# Designing a nanobody against a SKI/SNO/DAC domain

The target is a SKI/SNO/DAC domain-containing protein from Bilateria, possibly a single domain of it. Its site combines helices, strands and loops.

Target sequence: MQAPIMHPSASSSNHVQLIEYRGAQVAAFNVEGRGALICLPQAFELFLKHFVGGLHTVYTKLKRLEIQPVVCNVEQVRILRGLGAIQPGVNRCKLIAPREFDILYADCTTSR

Starting nanobody: QWQLVESGGGLVQAGGSLRLSCTASGFTISPYVMGWYRQTAGNEREWVAFIGLGGIIIYADSVEGRFTISRDNAKNTVYLQMNSLKPEDTAVYYCAAGNLFGGRRSVFQYWGQGTPVTVSS

In silico complex, binder last:
Amino acid sequence: MQAPIMHPSASSSNHVQLIEYRGAQVAAFNVEGRGALICLPQAFELFLKHFVGGLHTVYTKLKRLEIQPVVCNVEQVRILRGLGAIQPGVNRCKLIAPREFDILYADCTTSR
Amino acid sequence: QWQLVESGGGLVQAGGSLRLSCTASGFTISPYVMGWYRQTAGNEREWVAFIGLGGIIIYADSVEGRFTISRDNAKNTVYLQMNSLKPEDTAVYYCAAGNLFGGRRSVFQYWGQGTPVTVSS
């Protein structure tokens, strides 16, 4: 459930932040117990699209790597879409920790 | 050719207000995320505010509550209303257009030349 932003103390779910990651600004949301998680479709487009065929392949690899991304809520998807972090018409999006994306990246780039 | 032109910068006392404008020519801003960045001497350019599609607006923490970004697609213009200005807001302010993240345009494609803002104490 999304609450209005009336609590400046960092809560968690729908306050988007921009973090510097691998030379680009990447959208992220804090997830309780997990820290700042980055927009996986955005990170794929920025860093992986030339190495793997699509997000479908990414999700298959994450499953094999035993990495479980967090599903965005509806408001998070709306924010990411409005900022151009995901393509128009995308209604579902997942978040991943930067260190988990690093593992995925290594799997995608060193096994080829 | 394309162009983004900022205006409205200048010298203002702390606590004052300025309204920056940025008008595009040679392209239409409506499909883009529009944004403001600023740069102080000796530092990297930092983002200030972005206005996206579908009414999505985000602010850097340092300016939230004091600055308001808006856009008028019919006038091909984006604005930054800056209130309660502080000396640390002193910078050259740049307008940018593109996509902030992901997709086909993960880097801002168009940049203005900048407009200086000085906030005296």
């Amino acid at each position: 459930m999304q609450a209005p932003i009336m609590h400046p103390s960092a809560s968690s779910s729908n306050h988007v932040q921009l973090i510097e990651y691998r030379g680009a600004q990447v959208a992220a949301f804090n997830v309780e117990g997990r820290g700042a998680l980055i927009c996986l479709p955005q990170a794929f487009e920025l860093f992986l699209k030339h190495f793997v065929g699509g997000l479908h392949t990414v999700y298959t690899k994450l499953k094999r790597l035993e990495i479980q991304p967090v599903v965005c809520n509806v408001e998070q998807v709306r924010i990411l879409r409005g900022l151009g972090a995901i393509q128009p018409g995308v209604n579902r999006c997942k978040l991943i920790a930067p260190r988990e994306f690093d593992i995925l990246y290594a799997d995608c780039t060193t096994s080829r | 050719q394309w162009q983004l032109v900022e205006s409205g910068g200048g010298l203002v006392q702390a606590g004052g207000s300025l309204r920056l404008s940025c008008t595009a020519s040679g392209f239409t801003i409506s499909p883009y995320v529009m944004g403001w960045y600023r740069q102080t001497a000796g530092n990297e350019r930092e983002w200030v505010a972005f206005i996206g599609l579908g009414g999505i607006i985000i602010y850097a923490d340092s300016v939230e509550g004091r600055f308001t970004i808006s856009r008028d697609n019919a006038k091909n213009t984006v604005y930054l209303q800056m209130n309660s200005l502080k000396p640390e807001d002193t910078a050259v302010y740049y307008c940018a257009a593109g996509n902030l993240f992901g997709g086909r345009r993960s880097v801002f494609q168009y940049w203005g030349q900048g407009t200086p803002v000085t906030v005296s104490s």

Both chains are numbered sequentially, without an antibody scheme. The nanobody's CDR2 meets target Ile79, Gly82 and Leu83 on a helix, plus nearby Val16 and Leu18, while CDR3 reaches target Gln42 and Ala85. All structures and outcomes here are computed predictions, not laboratory measurements.

Each design mutates the parent sequence, meaning the best nanobody so far.

## 1. Phe101 to Ser

Q: Does predicted binding survive Phe101 to Ser in CDR3?

A: Yes, about intact, and the parent sequence stays. Serine loses the packing on target Gln42, keeps Ala85 and adds a backbone hydrogen bond with Gly84. The aromatic ring appears dispensable.

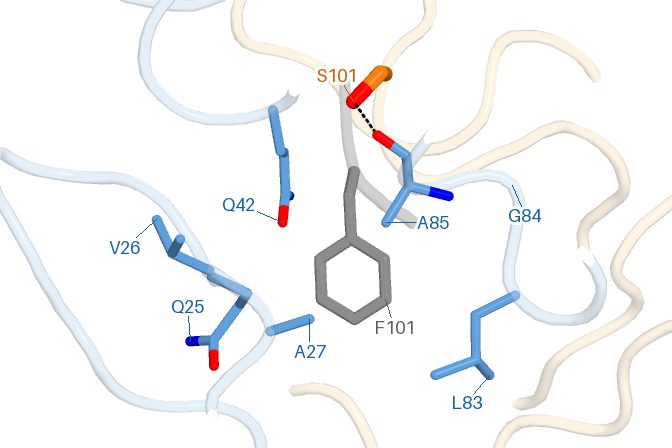
Phe101 to Ser near target Gln42, Gly84 and Ala85, with the old side chain gray, the new orange and target residues blue. The close-ups each come from a single predicted structure, whose polar contacts are dashed; the text counts only contacts that most of the models share.

## 2. Phe101 to Leu

Q: Would skipping Phe101 to Leu mean missing a better binder?

A: Yes, predicted binding improves, and Leu101 joins the parent sequence. It keeps target Gln42 and Ala85 and adds Glu45, Ile86 and Gln87. The backbones of binder Leu100 and Leu101 now hydrogen-bond with target Gly84, and that of binder Gly54 with target Arg78. Leucine probably fits where the ring is too bulky, letting CDR3 settle.

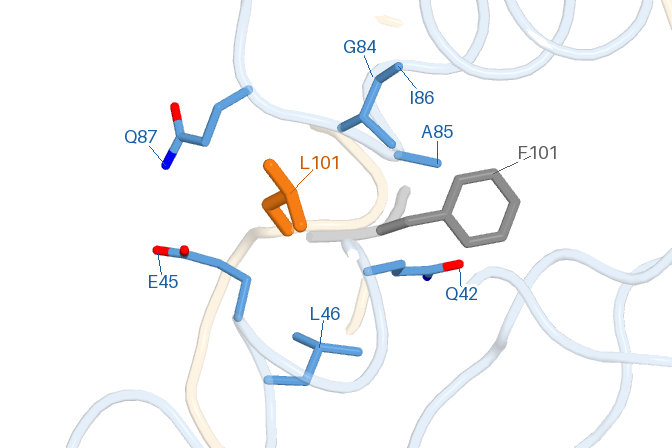
Phe101 to Leu near target Gln42, Glu45 and Ile86.

## 3. Ile58 to Met, Leu101 to Pro

Q: Does pairing Ile58 to Met with Leu101 to Pro hurt or help?

A: It hurts predicted binding. In CDR2, Met58 trades target Leu18 for Gln17. Pro101 touches only target Gly84 and, lacking an amide hydrogen, cannot donate a backbone hydrogen bond. Either mutation could be responsible.

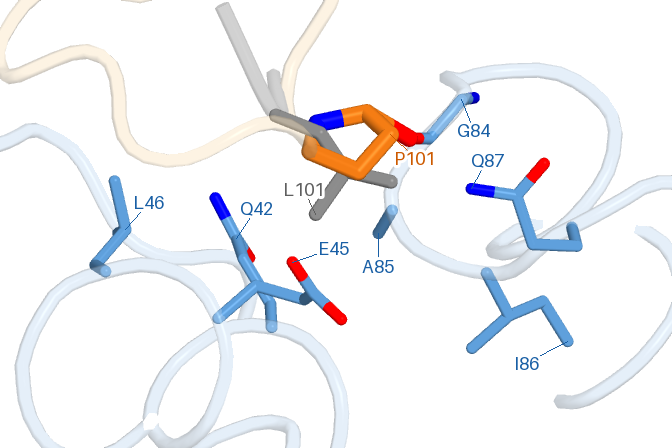
Leu101 to Pro near target Gln42 and Gly84.

## 4. Gly52 to His, Leu100 to Lys

Q: Do Gly52 to His and Leu100 to Lys leave the target bound more firmly?

A: No, far less firmly in the prediction, with no reliable placement. In the parent sequence, Gly52 in CDR2 grazes target Gly82, and Leu100 in CDR3 rests on target Leu83 and Ala85. Histidine may crowd the helix, or lysine may bury a charge.

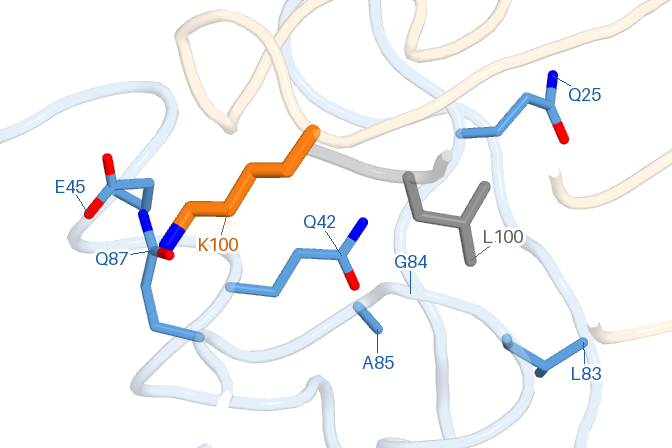
Leu100 to Lys, overlaid on the earlier design's pose, near target Leu83 and Ala85.

## 5. Ile56 to Asp, Ile58 to Tyr

Q: Do Ile56 to Asp and Ile58 to Tyr compromise binding?

A: Yes, predicted binding falls sharply, and the pose is uncertain. The two CDR2 isoleucines cover a hydrophobic patch including target Val16, Leu18, Ile79 and Leu83. A charge or a large ring could each disrupt that fit.

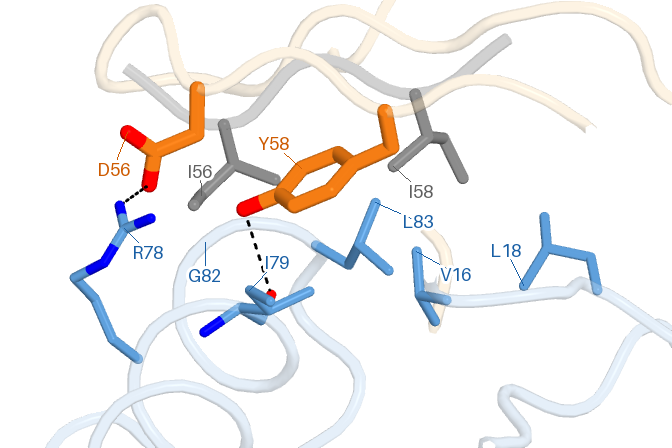
Ile56 to Asp and Ile58 to Tyr near target Leu18, Ile79 and Leu83.

## 6. Leu53 to Gln

Q: Does Leu53 to Gln in CDR2 bring stronger binding?

A: No, predicted binding roughly matches the parent sequence. Both residues hydrogen-bond with target Gly82 through the backbone, which likely explains why a polar side chain is tolerated.

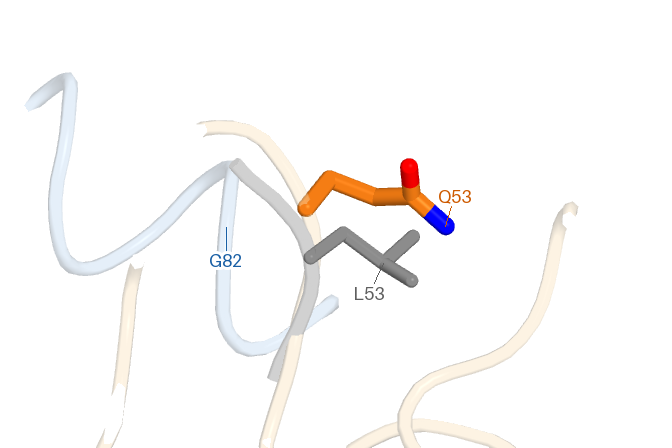
Leu53 to Gln beside target Gly82.

## 7. Leu100 to Met

Q: Does binding come through Leu100 to Met intact?

A: Yes, the prediction is about level, and Leu100 stays. Methionine keeps the backbone bonds to target Gln42 and Gly84 and adds packing on Leu18 and Gln42, while binder Leu101 loses its bond with target Gly84. These changes may cancel.

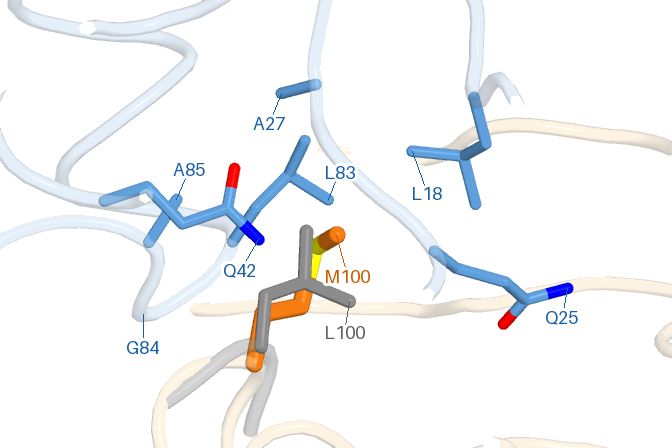
Leu100 to Met near target Leu18, Gln42 and Leu83.

## 8. Leu101 to Trp

Q: Would dropping Leu101 to Trp from the panel mean missing a better binder?

A: No, predicted binding declines. Tryptophan reaches target Pro88 but gives up Gln42, Glu45, Ala85 and Gln87. Binder Trp47 and Ile58 also leave target Leu18. Despite new contacts from binder Arg105, the large ring seems to unsettle the interface.

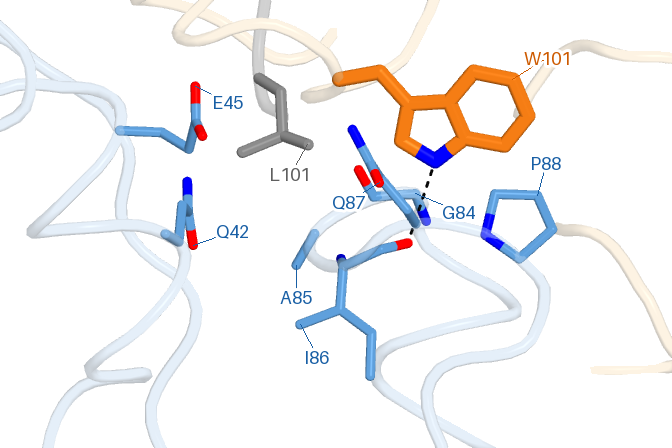
Leu101 to Trp near target Ile86 and Pro88.

## 9. Ile56 to Trp

Q: Does Ile56 to Trp hurt or help?

A: It hurts predicted binding greatly, leaving no dependable pose. Ile56 nestles against target Arg78, Ile79, Gly82 and Leu83, a helix surface that probably lacks room for tryptophan.

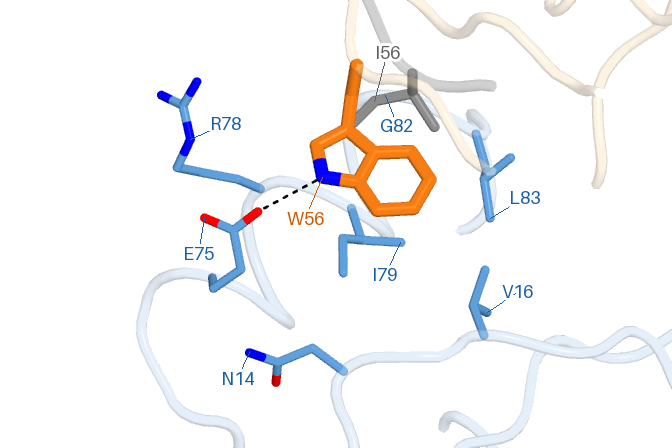
Ile56 to Trp near target Arg78, Ile79 and Leu83.

## 10. Ile56 to Ser

Q: Is the target held more firmly after Ile56 to Ser?

A: No, the modelled hold is weaker. Serine keeps target Ile79 and Leu83 but loses Arg78 and Gly82. A small polar group presumably covers too little of this largely nonpolar surface.

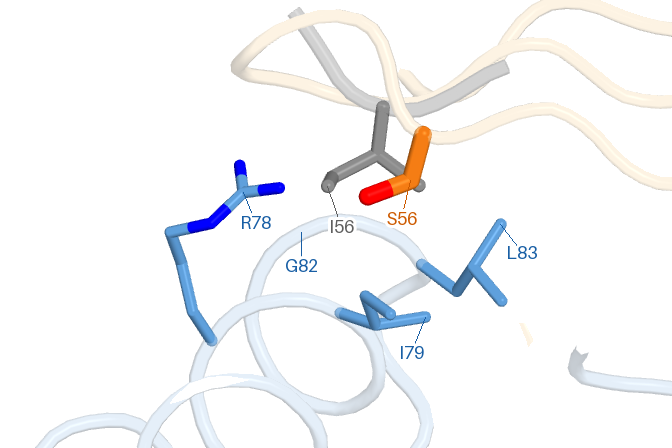
Ile56 to Ser near target Ile79 and Leu83.

## 11. Ile56 to Met

Q: Does Ile56 to Met compromise binding relative to the parent sequence?

A: Yes, predicted binding is far worse, with no trustworthy pose to explain why. Methionine is also hydrophobic, so the fit against the target helix may depend on isoleucine's compact, branched shape.

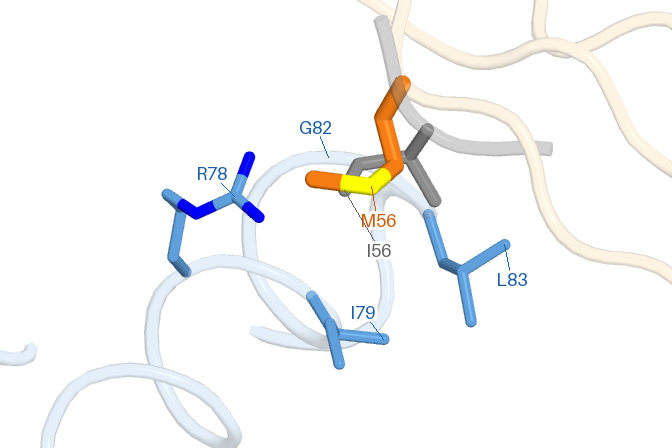
Ile56 to Met near target Ile79, Gly82 and Leu83.

## 12. Gly54 to Met, Val107 to Phe

Q: Do Gly54 to Met and Val107 to Phe produce stronger binding?

A: No, predicted binding weakens. In CDR2, Met54 exchanges a backbone bond to target Arg78 for packing on Arg81. In CDR3, Phe107 meets target Gln42, whereas valine meets Gln25. The pose shifts, perhaps from added bulk at either position.

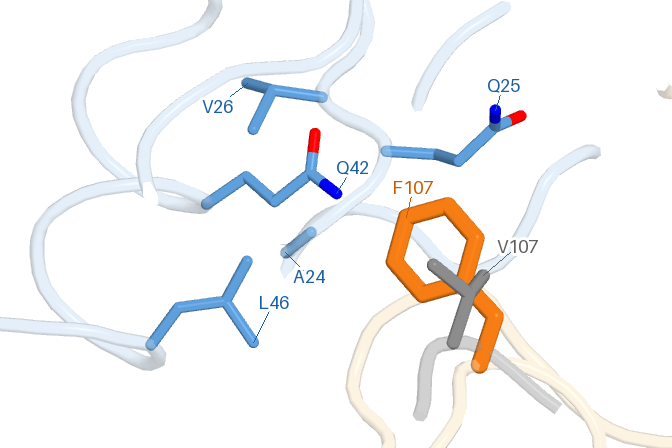
Val107 to Phe near target Gln25 and Gln42.

## 13. Leu53 to Thr

Q: Does binding survive Leu53 to Thr?

A: Yes, it is predicted to stay about the same. The backbone bond with target Gly82 persists, again suggesting that this side chain matters little.

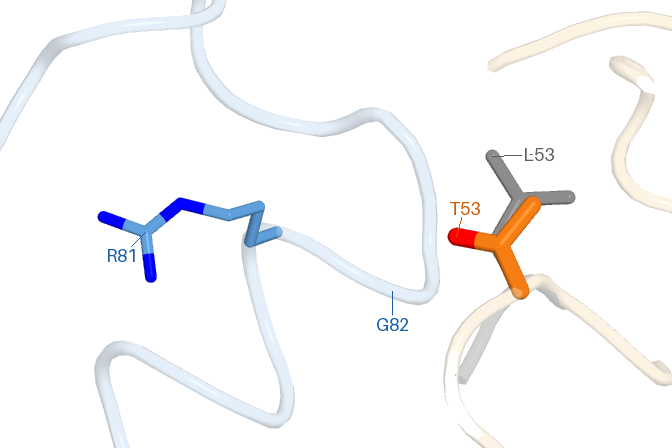
Leu53 to Thr near target Arg81 and Gly82.

## 14. Leu53 to Met

Q: Would leaving out Leu53 to Met mean missing a better binder?

A: No, predicted binding is about equal, and the parent sequence is unchanged. Methionine keeps the backbone bond with target Gly82 and also lies against that residue, without evident benefit.

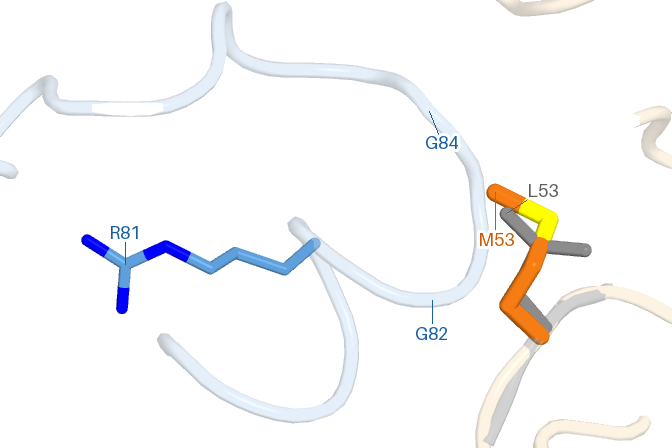
Leu53 to Met near target Arg81 and Gly82.

## 15. Ile58 to Val

Q: Does Ile58 to Val hurt or help?

A: It helps predicted binding, and Val58 is carried forward. One carbon smaller, valine keeps target Val16 and Leu18 but releases Leu83. Binder framework residue Trp47 gains packing and a hydrogen bond with target Gln25. That may outweigh two further losses: binder Ile56 leaves target Arg78, and binder Leu101 loses its bond with target Gly84.

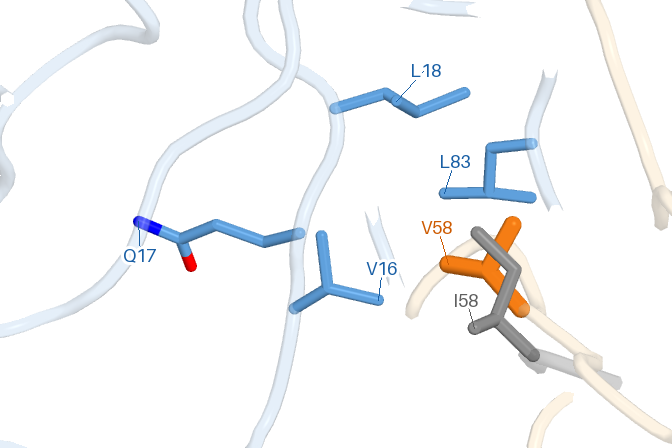
Ile58 to Val near target Val16, Leu18 and Leu83.

## 16. Val33 to Leu

Q: Does Val33 to Leu in CDR1 give a firmer hold on the target?

A: No, the predicted hold is looser. Both residues touch target Leu83, and binder Val58 now does too, so the contacts do not explain the decline.

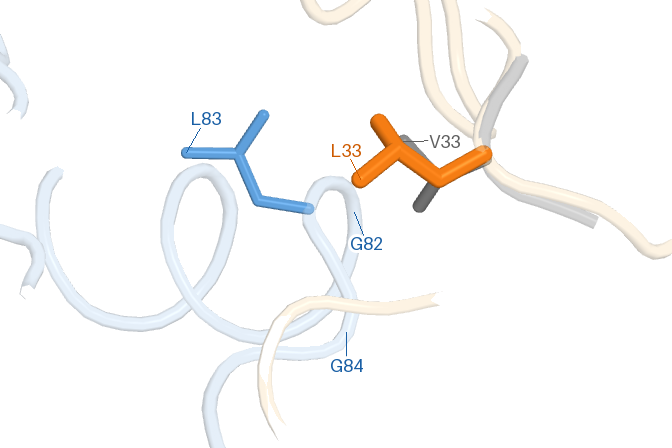
Val33 to Leu near target Leu83.

## 17. Leu100 to Ile

Q: Does Leu100 to Ile compromise binding?

A: Yes, predicted binding drops. Leucine packs against target Leu83 and Ala85 and makes backbone bonds to Gln42 and Gly84, whereas isoleucine only brushes Gly84. Since methionine is tolerated, branching next to the backbone is the likely problem.

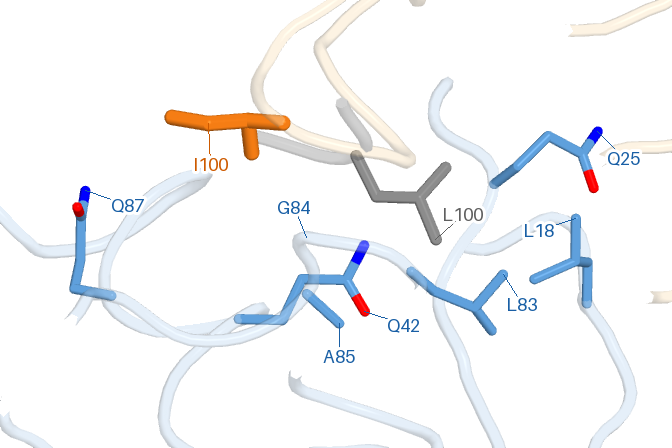
Leu100 to Ile near target Gln42, Leu83 and Gly84.

## 18. Leu53 to Met, Val107 to Gly

Q: Do Leu53 to Met and Val107 to Gly bring stronger binding?

A: Yes, stronger binding is predicted, and both are kept. Met53 adds packing on target Gly82, and binder Val58 gains target Leu83. Neither Val107, in the current parent sequence, nor Gly107 touches the target consistently. Met53 alone is neutral in design 14, which hints at a role for glycine's flexibility, but that design has a different parent, so credit remains unassigned.

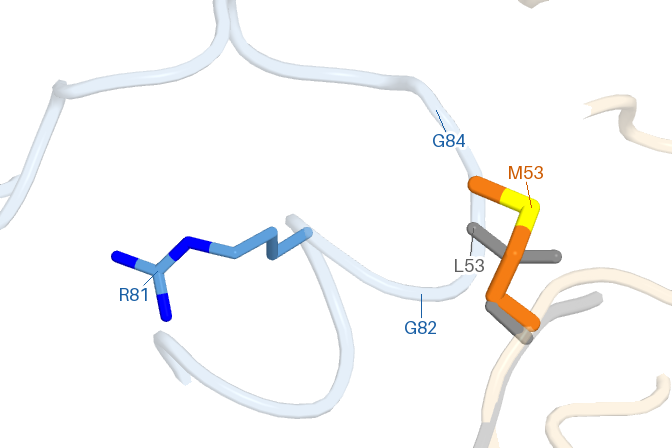
Leu53 to Met beside target Arg81 and Gly82.

## What the target wants

Design 18 is the overall best, with a confidently modelled interface and far better predicted binding than the start. It carries Leu53 to Met, Ile58 to Val, Phe101 to Leu and Val107 to Gly.

Final sequence: QWQLVESGGGLVQAGGSLRLSCTASGFTISPYVMGWYRQTAGNEREWVAFIGMGGIIVYADSVEGRFTISRDNAKNTVYLQMNSLKPEDTAVYYCAAGNLLGGRRSGFQYWGQGTPVTVSS

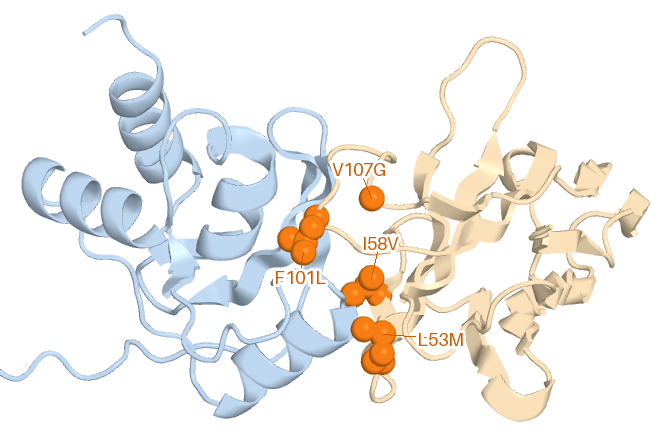
The final complex, with the target pale blue, the binder pale orange and side chains that differ from the start as orange spheres.

The predictions favor closely fitted hydrophobic side chains over target Leu18, Ile79 and Leu83: valine at binder positions 33 and 58 and isoleucine at 56, alongside Trp47 and Phe50. In CDR3, they favor leucine or methionine at 100, whose backbone bonds to target Gln42 and Gly84, and leucine at 101, bridging target Gln42 and Glu45 to the Ala85–Gln87 loop. Binder position 53 holds target Gly82 through its backbone and accepts varied side chains, and the best design pairs methionine there with glycine at 107.

On the binder, the predictions argue against replacing Ile56, enlarging Val33, or placing isoleucine at 100 or tryptophan at 101. Charge at 56 or 100, proline at 101 and extra bulk at 52, 54, 58 or 107 also look unfavorable, though that evidence comes only from paired mutations.